User: The target is arsenate reductase from Comamonadaceae.

Target sequence: MTASTSPILVYGIANCDTVKKARAWLAANGAAHEFIDYKKQAPSHALLAAWAQRLGWQALLNTRGTTWRRLDPANRASVSNAASALSLMLAQPSLIRRPAVRWPSGELTLGFAPEAWQTRLQPGSASRA

Starting minibinder: SDFEKRIRKELRKARKQGKEDFDEDDFDDILDENFKDNISDEDFDVAVYVMLKVIREQKLRKQ

The two are predicted to dock like this:
């Protein structure tokens, strides 16, 4: 049975190469996780709003890819604040950066960064309170 | 163009790691993760062109 008190939550799109690499890395390092697929379990508005409060909506919204580039110009122009960005990401989860990871500490990160992730797996944080 | 060559290099790397086919989500990830410098509007248009061509070629091979 699992002894972990706080599972790692990995959000993303299952077939994306970076998400696969991130999940394989976690497995190779003995870190159990739960995977939440944006395409099957779209994030709730409340969840994305909380993420935007933590990270900023600009960090969540991928404007560096072909999905963004192919949007109707009016749709791109409509995005100017957290509310409009969240509406677009809820409608098109492919625009949400991935993987998004909720660590047992409660920290949220975006992307796969194995060197930084090594630190997160260690109880090397001196913060107790 | 040079940017097209850079994208195709990333596609080849992914194929060597076992990726069989690419979809638009894959291109979003490739651009976001592997091209850290600013990408001009013209280069984004090149990326869309390459993506559409690759996806079309994949569909033709599967028929």
């Amino acid at each position: 049975m699992t002894a972990s008190t706080s599972p790692i939550l990995v959000y993303g799109i299952a077939n994306c190469d970076t998400v696969k690499k991130a999940r394989a890395w976690l497995a190779a390092n003995g870190a159990a996780h739960e995977f939440i697929d944006y395409k099957k379990q779209a994030p709730s508005h409340a969840l994305l709003a909380a993420w935007a409060q933590r990270l900023g909506w600009q960090a969540l919204l991928n404007t560096r890819g072909t999905t963004w580039r192919r949007l109707d110009p009016a749709n791109r122009a409509s995005v100017s604040n957290a509310a409009s960005a969240l509406s677009l990401m809820l409608a098109q989860p492919s625009l949400i950066r991935r993987p998004a990871v909720r660590w047992p500490s409660g920290e949220l990160t975006l992307g796969f960064a194995p060197e930084a992730w090594q630190t997160r797996l260690q109880p090397g944080s001196a913060s107790r309170a | 163009s040079d940017f097209e060559k850079r994208i195709r290099k990333e596609l080849r790397k992914a194929r060597k790691q076992g990726k069989e086919d690419f979809d638009e989500d894959d291109f979003d990830d490739i651009l976001d993760e592997n091209f850290k410098d600013n990408i001009s509007d013209e280069d984004f248009d090149v990326a869309v062109y390459v993506m559409l061509k690759v996806i079309r070629e994949q569909k033709l091979r599967k028929q």

Model: All structures and binding effects here are computed estimates that experiments would have to confirm.

User: Does N38E give the target a stronger partner than the starting design?

Model: Yes, a stronger predicted partner, which becomes the parent for the next swap. The binder's loop residue Asn38 only grazes target Arg64, and Glu38 makes no lasting contact. The contacts don't explain the gain, though extra negative charge may suit this arginine-rich surface.

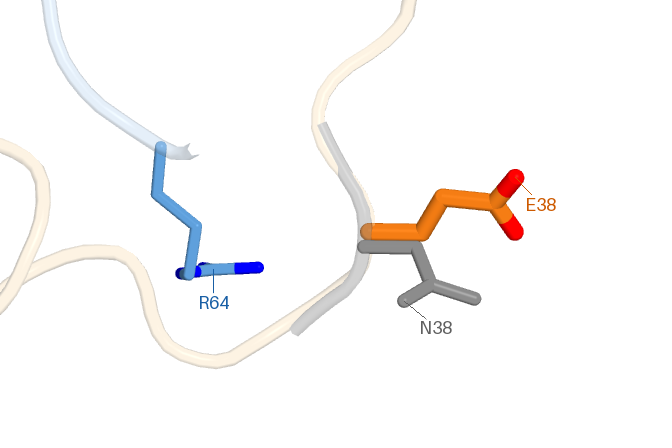
N38E beside target Arg64, with the old side chain gray, the new one orange and target residues blue. These views use one predicted model apiece and draw its polar contacts as dashes; the discussion ignores those that don't recur across predictions.

User: Consider D29V+F35Y+K36W. Does it raise, lower or preserve binding?

Model: It lowers predicted binding sharply. In the parent, Asp29 on helix 2 rests against target Cys16 and pairs with Arg98, while the binder's loop residues Phe35 and Lys36 hydrogen-bond to target Arg64 through their backbones. The variant cannot be placed reliably. Losing the salt bridge may matter, but no swap is isolated.

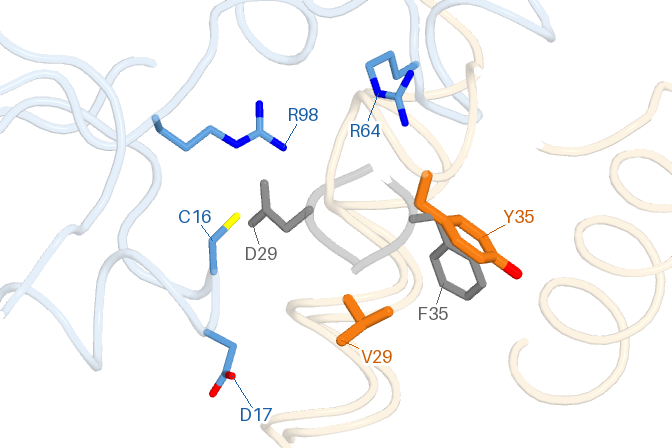
D29V+F35Y laid onto the parent's pose, with target Cys16, Asp17, Arg64 and Arg98.

User: Does Q17E hurt binding?

Model: No, modelled binding is essentially unchanged, and the parent stays. Binder Gln17 on helix 1 brushes target Lys21. Glutamate forms a salt bridge with that lysine but also sits near target Asp17, so attraction and repulsion may cancel.

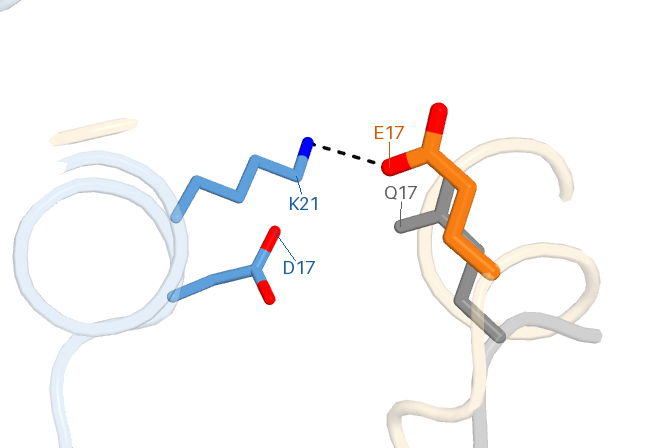
Q17E with target Asp17 and Lys21.

User: Say whether D32E+K36E+F44L raises binding.

Model: It does in the prediction, making this the parent. On helix 3, binder Leu44 keeps phenylalanine's contacts with target Gly65 and Arg69 but not Arg64. Binder Glu32 keeps the salt bridge to target Arg97 and drops the one to Arg64, which also loses its hydrogen bond to binder position 36. Elsewhere, binder Asp29 gains a hydrogen bond to the backbone of target Asp17. These changes, mostly losses, don't readily explain the improvement.

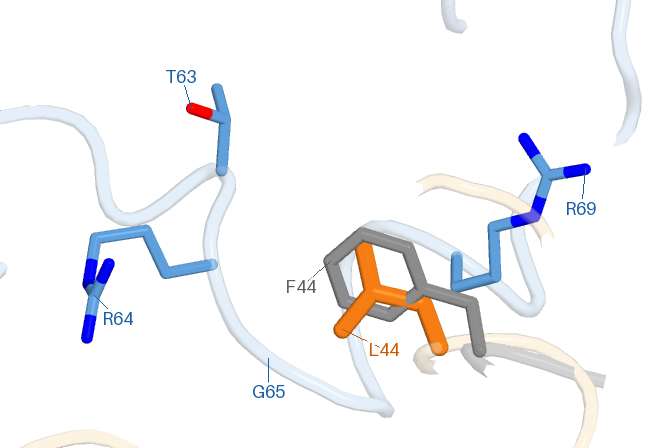
F44L with target Thr63, Arg64, Gly65 and Arg69.

User: How does Q17E+E32D+E36K look for binding?

Model: Promising: computed binding improves, and all three swaps carry forward. Binder Asp32 again bridges both target Arg64 and Arg97, suggesting that the shorter acid fits better. Binder position 36 only skims target Arg64 either way, and the binder's Glu17 lies near the like-charged target Asp17. This design differs from the earlier, neutral Q17E variant only by F44L, which indirectly supports the leucine.

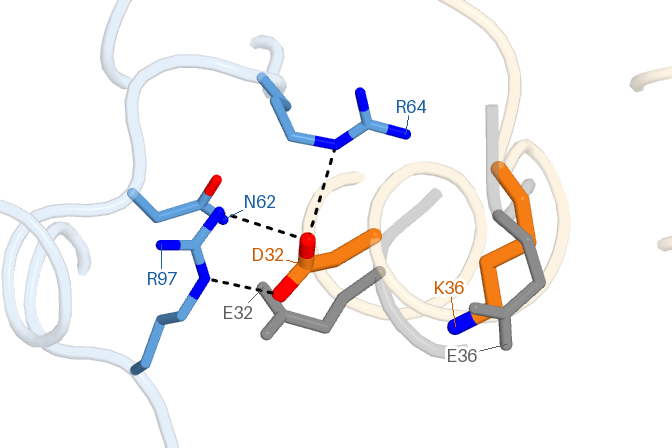
E32D+E36K with target Asn62, Arg64 and Arg97.

User: Does D28T give the target a stronger partner than the parent?

Model: No, a much weaker one is predicted. Binder Asp28 on helix 2 lies against target Gly65 and hydrogen-bonds to the backbones and side chains of Thr66 and Thr67. With threonine, no dependable binding arrangement emerges. A neutral, branched side chain probably cannot replace the carboxylate in that network.

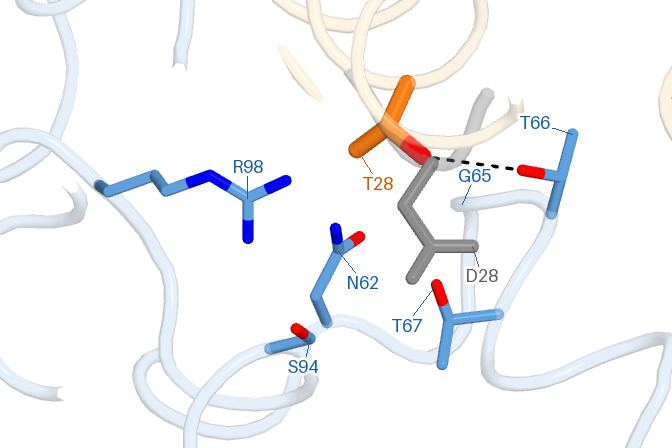
D28T with target Gly65, Thr66, Thr67 and nearby residues.

User: Consider E24L+D25S+K36R. Does binding rise, fall or hold?

Model: It falls steeply in the model, and the binder's placement becomes uncertain. The parent's Glu24 pairs with target Arg70, while its Asp25 pairs with target Lys39 and Arg98 and hydrogen-bonds to Ser94. Removing both helix 2 acids is a likelier cause than the conservative loop swap.

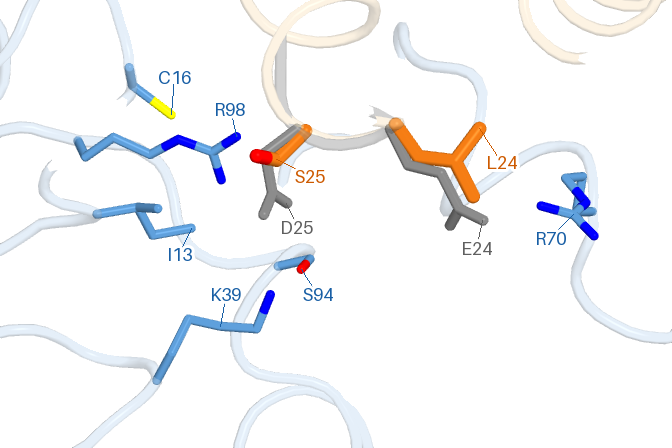
E24L+D25S laid onto the parent's pose, with target residues including Lys39, Arg70, Ser94 and Arg98.

User: Does F27Y+L31M+L52F hurt binding?

Model: Yes, it hurts predicted binding badly. Binder Tyr27 and Phe52 press against target Thr66 and Arg70 respectively, which their predecessors hardly reach. However, binder Met31 only grazes target Gly65, where leucine sits snugly, and binder Leu44 and Met51 lose their packing against target Gly65 and Arg70. Added bulk may unsettle how both helices sit.

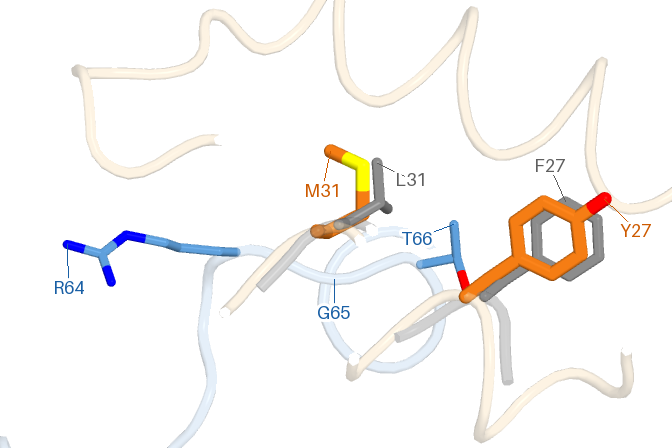
F27Y+L31M with target Arg64, Gly65 and Thr66.

User: Say whether D32N+L44F+V48D raises binding.

Model: It doesn't; expected binding drops greatly, with no trustworthy model of the complex. Binder position 32 loses the charge that pairs with target Arg64 and Arg97, and the favorable leucine reverts. Binder Val48, nestled against target Thr66, Arg69 and Arg70, becomes an acid that may be costly to bury. Any of these could contribute.

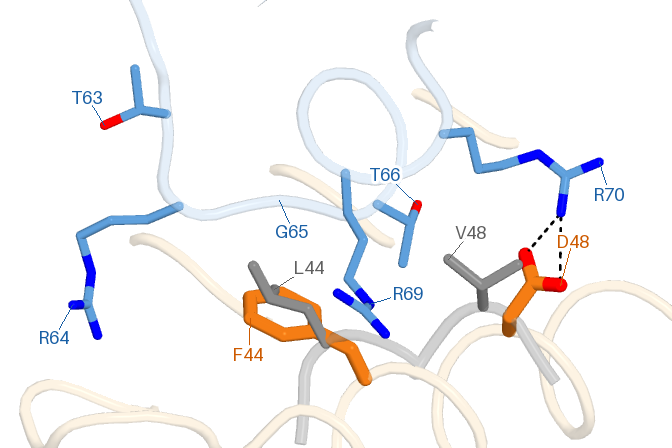
L44F+V48D with target residues including Gly65, Thr66, Arg69 and Arg70.

User: How does L44Y look for binding?

Model: Poor; modelled binding deteriorates. Binder Tyr44 keeps leucine's contacts with target Gly65 and Arg69, and adds packing against Arg64 and a hydrogen bond to its backbone. Yet binder Ile39 loses contact with that arginine. The ring may crowd this spot, consistent with leucine also outdoing phenylalanine.

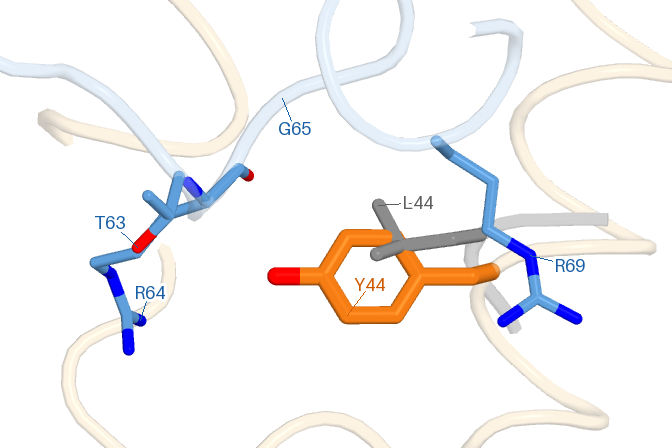
L44Y with target Thr63, Arg64, Gly65 and Arg69.

User: Does D41Q make a stronger partner than the parent?

Model: No, a far weaker one by prediction. Binder Asp41 on helix 3 leans on target Arg69 and forms a salt bridge with it, whereas the glutamine variant finds no convincing position. The charge, the short reach or both appear important.

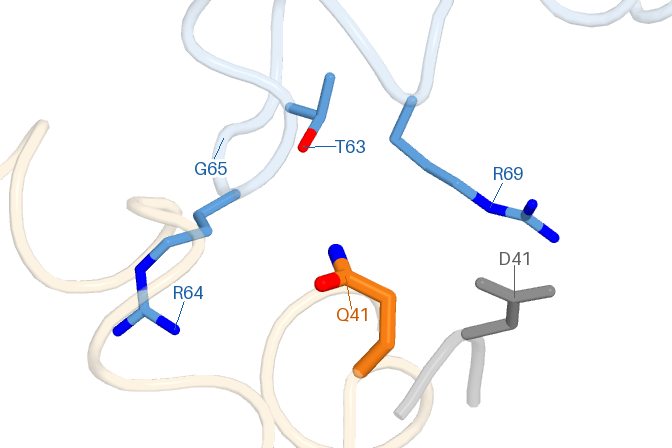
D41Q laid onto the parent's pose, with target Thr63, Arg64, Gly65 and Arg69.

User: Consider D28S+L31Y+E33Y. Does it raise, lower or preserve binding?

Model: It lowers computed binding severely, leaving the new contacts unclear. On helix 2, the parent's Asp28 bonds to target Thr66 and Thr67, its Leu31 covers target Gly65, and its Glu33 hydrogen-bonds to target Thr18. Given D28T, losing the aspartate could suffice, though the tyrosines may add harm.

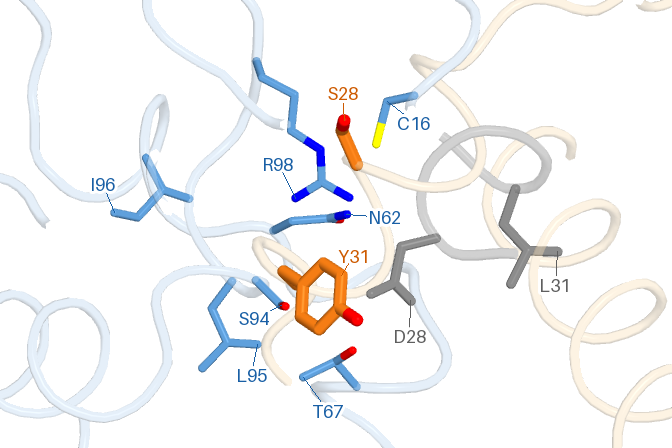
D28S+L31Y laid onto the parent's pose, with target residues including Asn62, Thr67 and Arg98.

User: Does D32E+D43L+L44A hurt binding?

Model: Yes, a large loss is predicted, and the binding geometry is unresolved. Binder Asp43 has no regular target contact, and alanine probably leaves a gap where binder Leu44 meets target Gly65 and Arg69. Glu32 appears in an earlier parent, so it is unlikely to explain this alone.

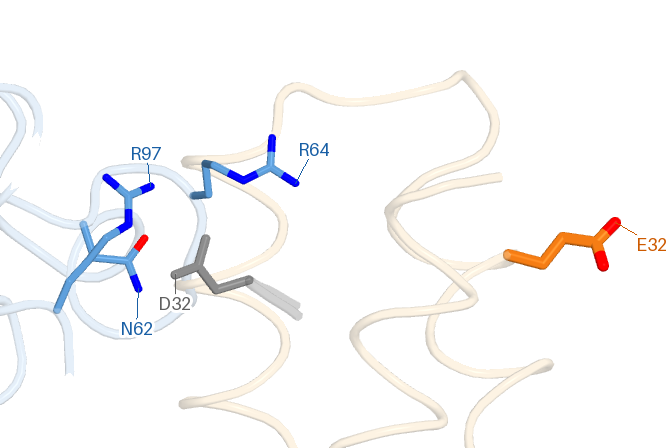
D32E laid onto the parent's pose, with target Asn62, Arg64 and Arg97.

User: Say whether F27M+F35D+L52I raises binding.

Model: It doesn't; predicted binding is far lower, without a reliable placement. Binder Phe27 and Leu52 only brush target Thr66 and Arg70, and binder Phe35 bonds to target Arg64 through its backbone. Those contacts explain little, so these side chains may instead support the binder's fold.

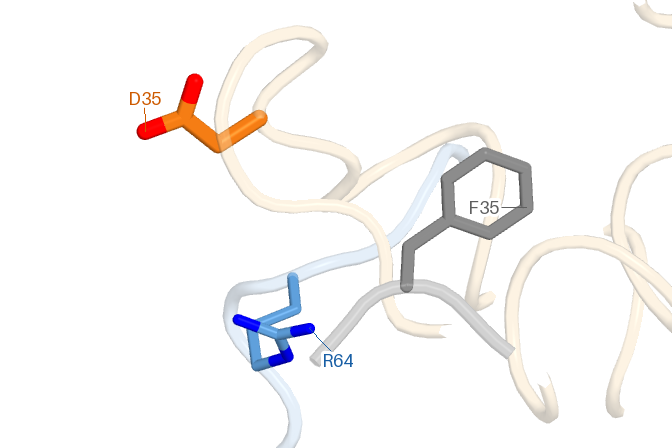
F35D laid onto the parent's pose, with target Arg64.

User: How does F27M+L44Y+V48L look for binding?

Model: Very poor; modelled binding drops sharply, and the new interface is too uncertain to read. L44Y alone costs less, suggesting further harm from changing binder Phe27 or enlarging binder Val48 where it meets target Thr66, Arg69 and Arg70.

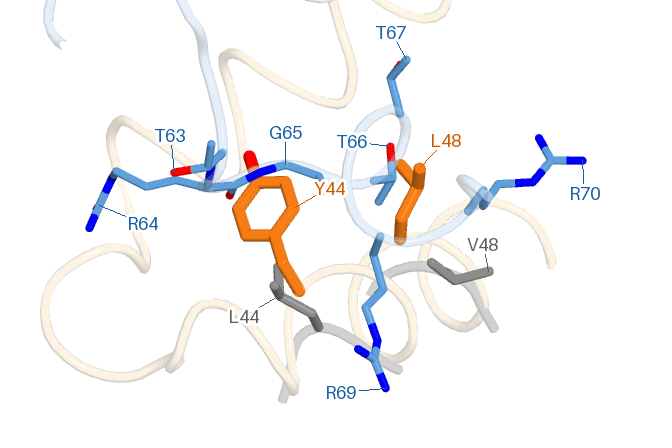
L44Y+V48L laid onto the parent's pose, with target residues including Arg64, Thr66, Arg69 and Arg70.

User: Does D28H+L44I+A47G give the target a stronger partner?

Model: No, a much weaker one is expected, with no clear way of docking. Histidine probably disrupts binder Asp28's bonds to target Thr66 and Thr67. Isoleucine may also fit differently against target Gly65 and Arg69, and glycine in place of binder Ala47, which just reaches target Thr66, may loosen helix 3.

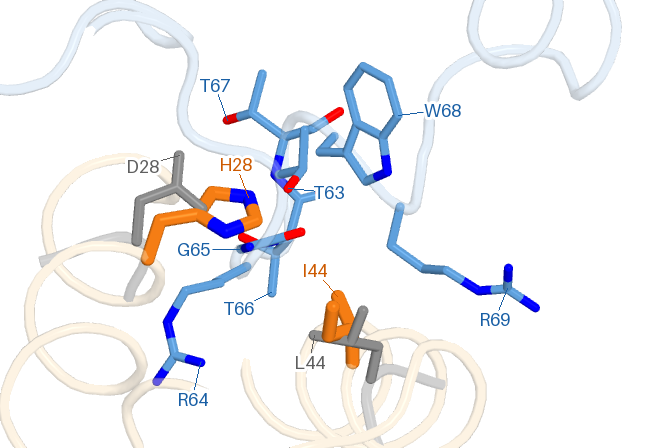
D28H+L44I laid onto the parent's pose, with target Thr63 through Arg69.

User: Which design is best overall?

Model: The parent from the fifth trial, carrying Q17E+N38E+F44L, is predicted to bind far better than the start.

Its sequence: SDFEKRIRKELRKARKEGKEDFDEDDFDDILDENFKDEISDEDLDVAVYVMLKVIREQKLRKQ

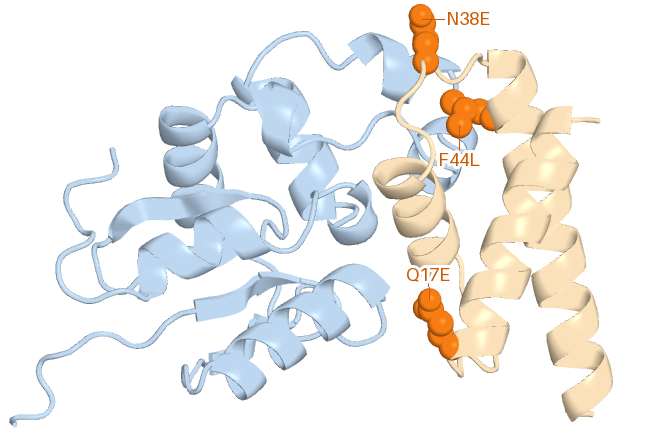
The final complex, with the target pale blue, the binder pale orange and the Q17E+N38E+F44L side chains as orange spheres.

User: What does this target want from a binder?

Model: The predictions favor precisely placed acids facing a basic surface. Single swaps give the clearest support to binder Asp28, at target Thr66 and Thr67, and binder Asp41, at target Arg69. Combined swaps suggest keeping binder Glu24, Asp25, Asp29 and Asp32, which together engage target Lys39, Arg64, Arg70, Arg97 and Arg98. Glutamate at binder position 38 helps without a steady contact.

Around target Gly65, Thr66 and Arg69, the models prefer modest aliphatic side chains: binder Leu44 and, less certainly, Leu31 and Val48. They argue against neutralizing the interface acids, putting phenylalanine or tyrosine at binder position 44, or adding bulk simply to gain contacts.